The target is an NlpC/P60 domain-containing protein.

Target sequence: MKFLNLAVIFAAGALTMPTAPEMITPEVEARELEKRTGSGIVAAAEKEKGIPYVYGGGGCKGPSKGGFDCSGLTQFAVCKAQGKTIPRTAQTQYHSTMGKRYPRSQAKEGDLLFWATNGDCTSKVVHTGIYIKPGLMINAAHTGTPVREESIWTSSGGEEICPDVVRFW

Starting binder sequence: QSVAERNYRLAERLAERKRREYQRRFDEAMRAGASEEELAELGQEYFDAIHDALAEAGAAGLPRESLDEILLQFDYRPLLQ

Modelled complex:
């Protein structure tokens, strides 16, 4: 019987053992520890590299209509890694109380980055990506570009990076 | 007016119909004490309905800026007021 370092539980649990909570395996324990970091969110998105961009595509169940859009990919990655259904759009993800905001300078692997039209991060958040490490993200950027890693840009096409990341892990 | 402008306005009308339909469902869910995650799941259903309205209006091929305007206008969080 493989349980955490709760030796007291083994002594007592052996007398009452048949219940389901004592079925924590090393695999289940590693999965719970993975949820305490953002690496699972990145790993889930990395498995989708090469999937086409489709506006309105994707969600917790994977790609849809042949692909992902930016926030469909992030919803999928968080759903797969954390077991949570975060909001569907970049605007609602940036403002979601299901996540915690941090200054972008404090970003960690698996945090979500956001961009807004003319920098209006209050009301016009239109893009999101998944932070991997300084300077690098994975995202579904636009039609014609598959899910891929790329450099984190601060401004492009009237979209300005928002000051906070949102941590759903 | 162009076909694109006509399709955009039709998309807005169809999306507004969905907004009214879903407002009742969000109100019921909130009265029932739905969690933020349950409301986000209903929000997913609403998002899909708005995209169906875009397709029905012939608006799915509009420029990204126009699609973003509609989706920001018909986001579900204002329905939680």
């Amino acid at each position: 019987m493989k349980f955490l370092n709760l030796a007291v539980i083994f002594a007592a649990g052996a007398l009452t053992m048949p219940t389901a909570p004592e079925m924590i395996t090393p695999e289940v324990e590693a999965r719970e520890l993975e949820k305490r970091t953002g690496s699972g969110i990145v790993a889930a998105a990395e498995k989708e590299k090469g999937i086409p961009y489709v506006y309105g595509g994707g969600g917790c169940k994977g790609p849809s209509k042949g692909g992902f859009d930016c926030s469909g990919l992030t919803q999928f990655a968080v759903c797969k890694a954390q077991g949570k259904t975060i909001p569907r759009t970049a605007q609602t993800q940036y403002h979601s109380t299901m996540g915690k905001r941090y200054p972008r300078s404090q970003a960690k692997e698996g945090d979500l980055l956001f961009w807004a039209t003319n920098g209006d991060c209050t009301s016009k958040v239109v893009h999101t990506g998944i932070y991997i490490k300084p300077g690098l993200m994975i995202n579904a950027a636009h039609t014609g570009t598959p899910v891929r890693e790329e450099s984190i840009w601060t401004s492009s096409g009237g979209e300005e990076i928002c000051p906070d990341v949102v941590r759903f892990w | 007016q162009s076909v694109a402008e006509r399709n955009y306005r039709l998309a807005e009308r169809l999306a507004e119909r969905k907004r009214r339909e879903y407002q009742r469902r969000f109100d019921e869910a909130m009265r029932a004490g739905a969690s933020e995650e349950e409301l986000a799941e209903l929000g997913q259903e609403y998002f899909d309905a708005i995209h169906d309205a875009l397709a029905e209006a012939g608006a799915a091929g509009l420029p990204r800026e126009s699609l973003d305007e509609i989706l920001l206008q018909f986001d579900y969080r204002p329905l939680l007021q």

Nothing here is measured in a lab: the structures are computed, and each effect is judged by how a prediction model rates the interface.

Round 1, L67→F/D68→V/R77→S, is predicted to weaken binding greatly. In the starting design, our reference, L67 and D68 meet target Y55, with D68 hydrogen bonding to it, while R77 rests against target T92. Valine cannot make a side-chain hydrogen bond, which may matter, but the variant cannot be placed reliably and no one mutation can be blamed.

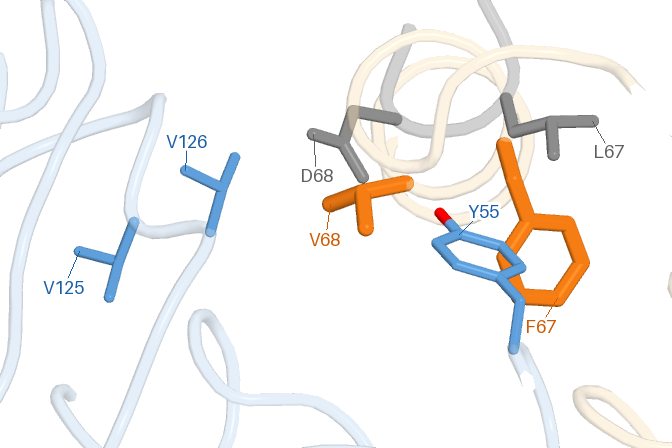
D68→V and L67→F laid onto the reference pose near target Y55, V125 and V126, with old side chains gray, new ones orange and target residues blue. Dashes in these pictures mark polar contacts in a single prediction; the discussion ignores those that don't recur across predictions.

In round 2, Y76→P sharply weakens predicted binding. The tyrosine, in binder helix 4, lies against target P87 and T92, whereas the proline variant finds no dependable position. Proline both removes the aromatic ring and tends to disrupt helices, so either effect could be responsible.

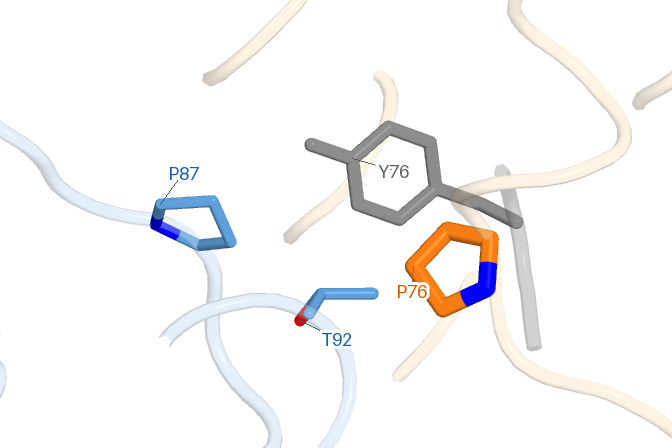
Y76→P overlaid on the reference pose, beside target P87 and T92.

Round 3 brings Q44→S/R64→E, which is predicted to strengthen binding greatly and becomes the reference. In helix 2, serine keeps glutamine's hydrogen bond to target Q75. In helix 3, R64 gives up a salt bridge to target E159 and a hydrogen bond to the backbone of target V126, and the new glutamate settles against target Y55. Binder E36 also loses its bond to target S96, and binder Y76 its contact with target P87. These changes are mostly losses and do not readily explain the gain, nor can either mutation take sole credit.

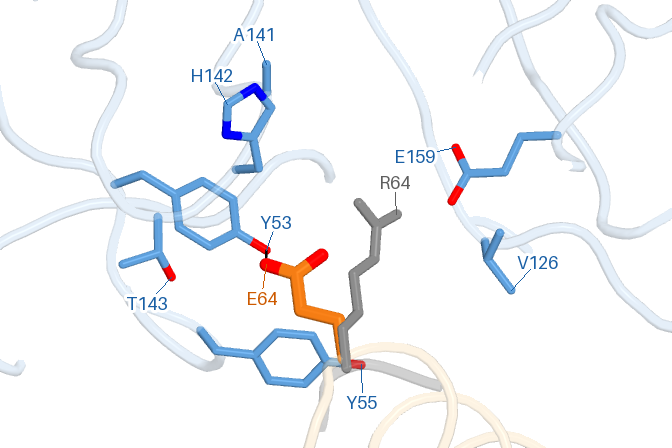
R64→E among target residues including Y53, Y55, V126 and E159.

With D75→Q in round 4, binding is predicted to weaken markedly. This loop aspartate only grazes target T89 and T92. Glutamine makes fuller contact with target T89 and Q91, and the binder shifts: H51 and D52 engage target K65, while D68 leaves target V126. Added contacts need not help, and the longer, neutral side chain may be favoring a poorer overall fit.

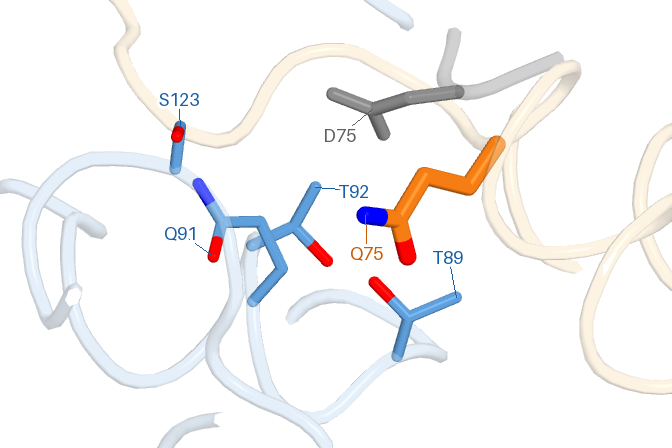
D75→Q with target T89, Q91, T92 and S123.

Round 5 pairs E41→N/D75→G, and predicted binding is much weaker. In the reference, E41 on helix 2 hydrogen bonds to target T85. Asparagine may be too short to do so, while glycine removes a charge from the loop and makes it more flexible. The variant's placement is too uncertain to check either idea.

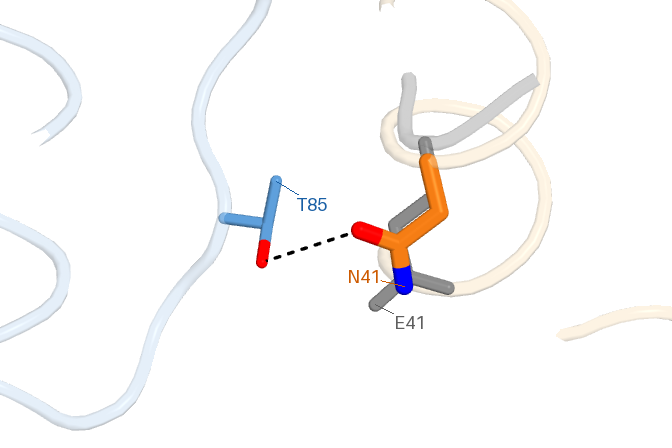
E41→N next to target T85.

E37→S/A40→G/L67→Y, in round 6, is predicted to weaken binding severely. Binder E37 lies along target K84, T85 and M98 and bonds to the T85 backbone, A40 meets target P87, and L67 meets target Y55. Two of the mutations strip contact surface from helix 2 and the third adds bulk to helix 3. Any could contribute to the lack of a well-defined complex.

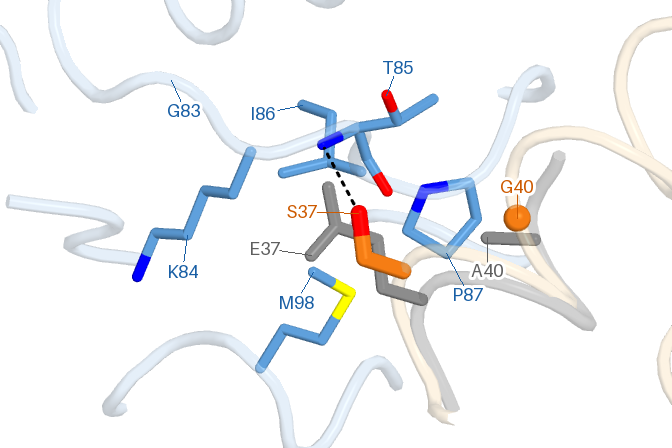
E37→S and A40→G facing target G83 through P87 and M98.

Round 7 makes the single mutation E36→R, and predicted binding weakens steeply. This helix 2 glutamate hydrogen bonds to both the side chain and backbone of target T97 and leans on target M98. With arginine, no arrangement is convincing. The site probably prefers a hydrogen bond acceptor such as carboxylate to a longer, positively charged donor.

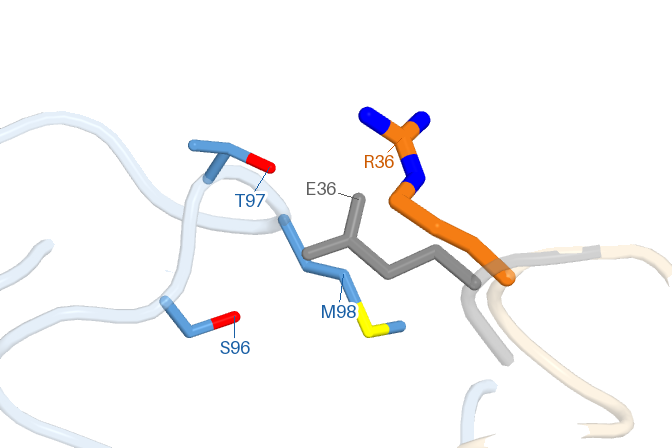
E36→R superimposed on the reference pose, with target S96, T97 and M98.

In round 8, L71→V is predicted to strengthen binding, and it is carried forward. Both side chains sit against target Y55 from helix 3, so the contacts alone do not account for the difference. Valine may simply fit better beside the ring while keeping the contact hydrophobic.

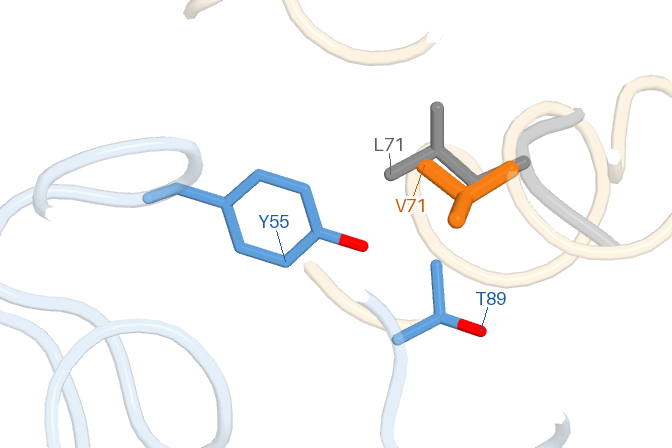
L71→V alongside target Y55 and T89.

Round 9, E64→V/L72→F, substantially weakens predicted binding. Position 64 still touches target Y55, but where L72 nestles against target Q91 and K124, phenylalanine only brushes Y55. Binder D68 also loses target V126. New links from binder E36 to target S96 and from binder D52 to target K65 do not compensate. The rigid ring may fit poorly in leucine's place, though losing the glutamate could matter too.

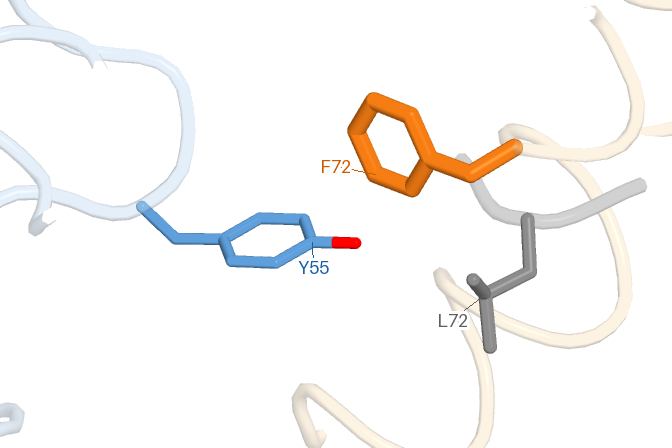
L72→F near target Y55, with the reference binder laid onto the new pose.

For F47→I/H51→D/V71→I in round 10, the prediction is far weaker binding. In the reference, F47 on helix 2 spans target G56, R88 and T89, H51 covers target Y55 and G56, and V71 adjoins the same tyrosine. Replacing two rings with smaller side chains, one of them charged, plausibly spoils this packing, but there is no trustworthy structure to show it.

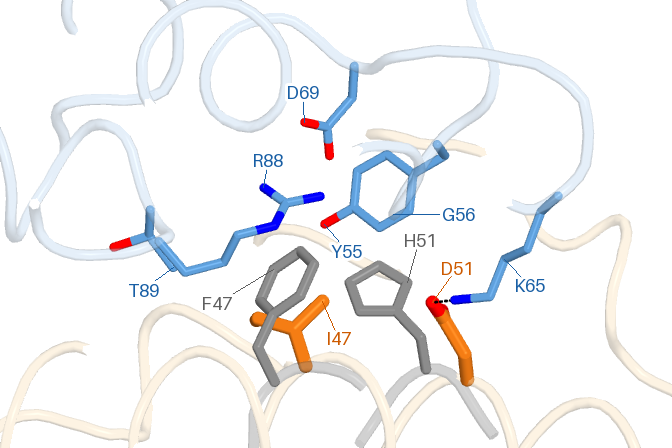
F47→I and H51→D with target residues including Y55, G56, R88 and T89.

Round 11 tries E36→V/E41→L/V71→A, which is predicted to weaken binding greatly. Valine cannot reproduce the side-chain hydrogen bonding of E36 to target T97, leucine removes a charge beside target T85, and alanine offers target Y55 less surface. The binder has no clear placement, and the three effects cannot be separated.

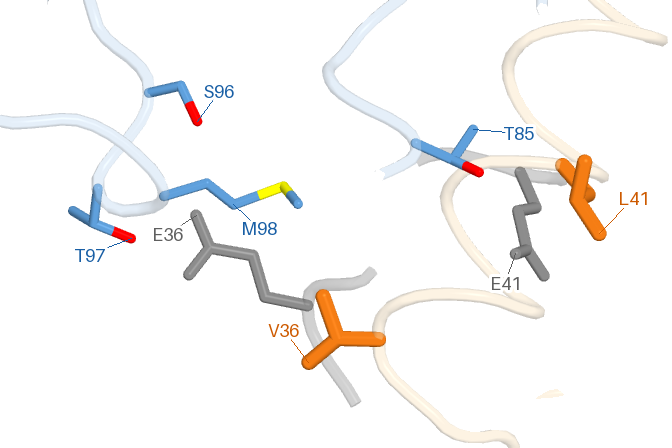
E36→V and E41→L opposite target T85, S96, T97 and M98.

In round 12, E37→Y/V71→L/D75→T leaves predicted binding much weaker. A bulky ring replaces the glutamate that bonds to the backbone of target T85, and the loop loses its aspartate near target T89, Q91 and T92. Leucine at 71 is compatible with a well-defined complex in earlier references, so it seems unlikely to explain by itself why this variant lacks one.

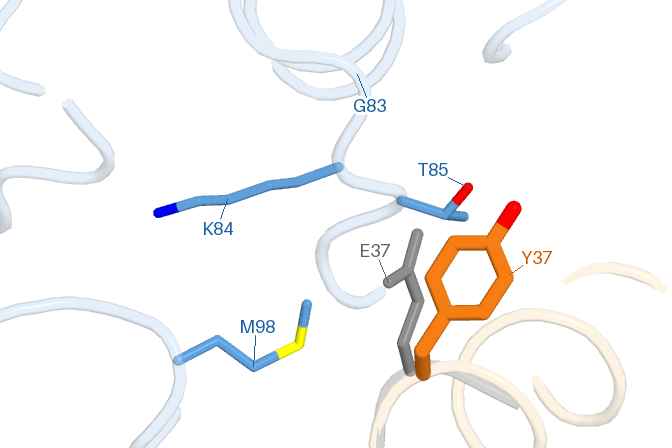
E37→Y beside target G83, K84, T85 and M98.

D75→R, alone in round 13, is predicted to weaken binding drastically. The aspartate makes only glancing contact with target T89, Q91 and T92, yet the arginine variant cannot be positioned with confidence. Glutamine, glycine, threonine and arginine all remove a negative charge, and all appear in much poorer variants. That charge, or aspartate's influence on the loop's shape, may matter more than its direct contacts.

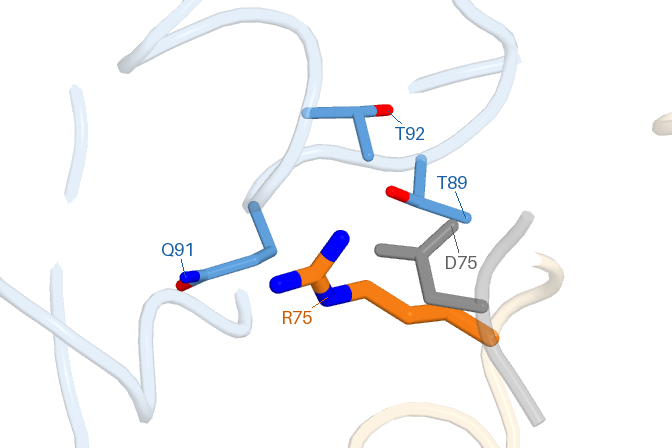
D75→R with target T89, Q91 and T92.

Round 14 combines E36→M/E64→Q/D68→S, and binding is predicted to weaken considerably. Methionine stays against target M98 but loses the hydrogen bonds to target T97. Serine scarcely reaches target Y55, giving up aspartate's bonds there and its contact with target V126. Q64 gains a hydrogen bond to target Y53, but the losses appear to outweigh it.

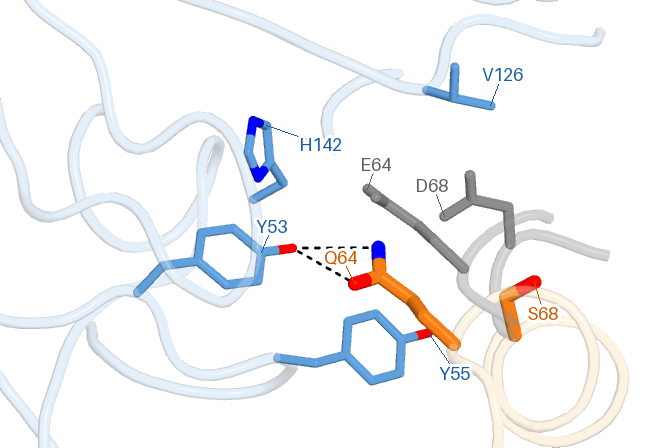
E64→Q and D68→S near target Y53, Y55, V126 and H142.

Round 15 combines S44→V/H51→M/D68→N, which is predicted to strengthen binding and becomes the reference. Valine gives up the hydrogen bond to target Q75, and methionine takes over histidine's contacts with target Y55 and G56. Asparagine keeps aspartate's hydrogen bonds to Y55 and packs against it, without holding a negative charge close to target E159.

Elsewhere on helix 3, E64 gains a hydrogen bond to target Y53, L67 a backbone hydrogen bond to target Y55, and V71 a contact with target T89. Relieving repulsion while preserving hydrogen bonds is an appealing explanation, although D68→N is not tested alone.

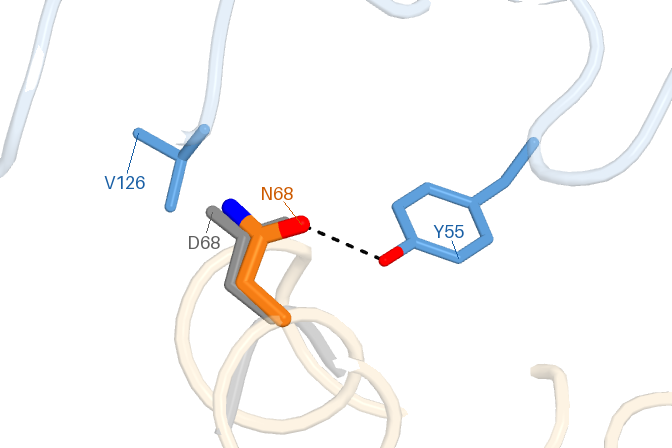
D68→N beside target Y55 and V126.

In round 16, E16→R/N68→E/L72→Y weakens predicted binding. Position 16, on helix 1, has no consistent target contact with either side chain. E68 loses the hydrogen bonds to target Y55 and restores a negative charge. Y72 only skims target S123 and K124, whereas leucine fits against target Q91, K124 and V126. The contacts just gained by binder L67 and V71 also vanish, suggesting that the larger side chains disturb the seating of helix 3.

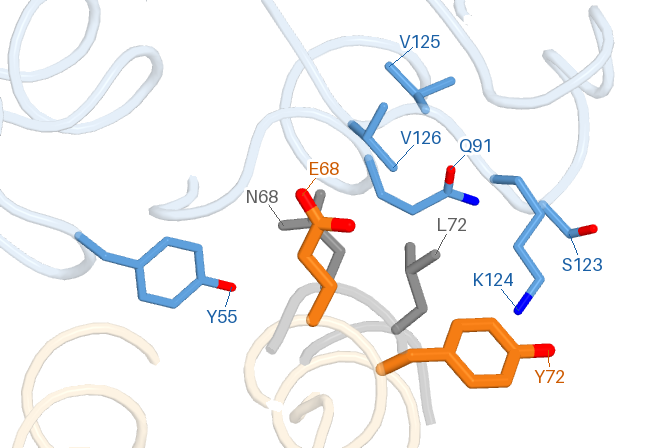
L72→Y and N68→E with target Y55, Q91 and S123 through V126.

The best design overall is the reference from round 15. It differs from the start by Q44→V/H51→M/R64→E/D68→N/L71→V and is predicted to bind much more strongly.

Its sequence: QSVAERNYRLAERLAERKRREYQRRFDEAMRAGASEEELAELGVEYFDAIMDALAEAGAAGLPEESLNEIVLQFDYRPLLQ

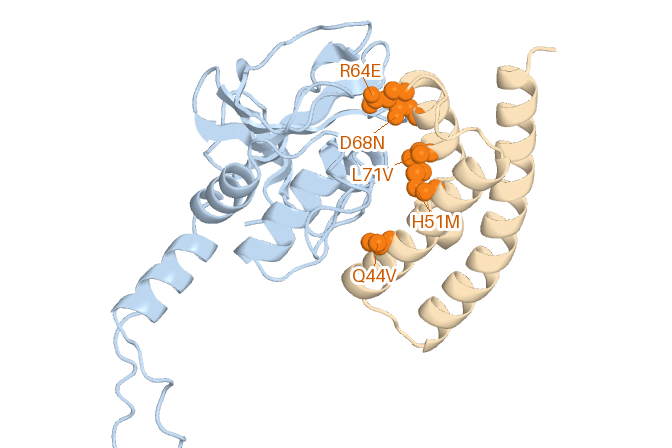
The whole final complex, with the target pale blue, the binder pale orange and side chains that differ from the start as orange spheres.

The predictions favor a binder that surrounds target Y55 with moderately sized hydrophobic side chains and well-placed hydrogen bonds. Binder M51, L67 and V71 supply packing, with valine preferred to leucine at 71. N68 bonds to the tyrosine without carrying a charge, E64 lies against it while bonding to target Y53, and L72 fits against target Q91, K124 and V126.

Along helix 2, the favored design keeps glutamate at 36 to hydrogen bond with target T97, glutamates at 37 and 41 by target T85, a small alanine at 40 against target P87, and an aromatic ring at 47 over target G56, R88 and T89. Near target T92, it keeps D75, Y76 and R77. Single mutations support the choices at binder positions 36, 71, 75 and 76, while the rest depend on grouped mutations and modelled contacts.

The predictions argue against arginine at binder position 36, proline at 76 and replacing the aspartate at 75. More tentatively, they disfavor aromatic rings at 72 and side chains at 68 that give up the hydrogen bonds to target Y55.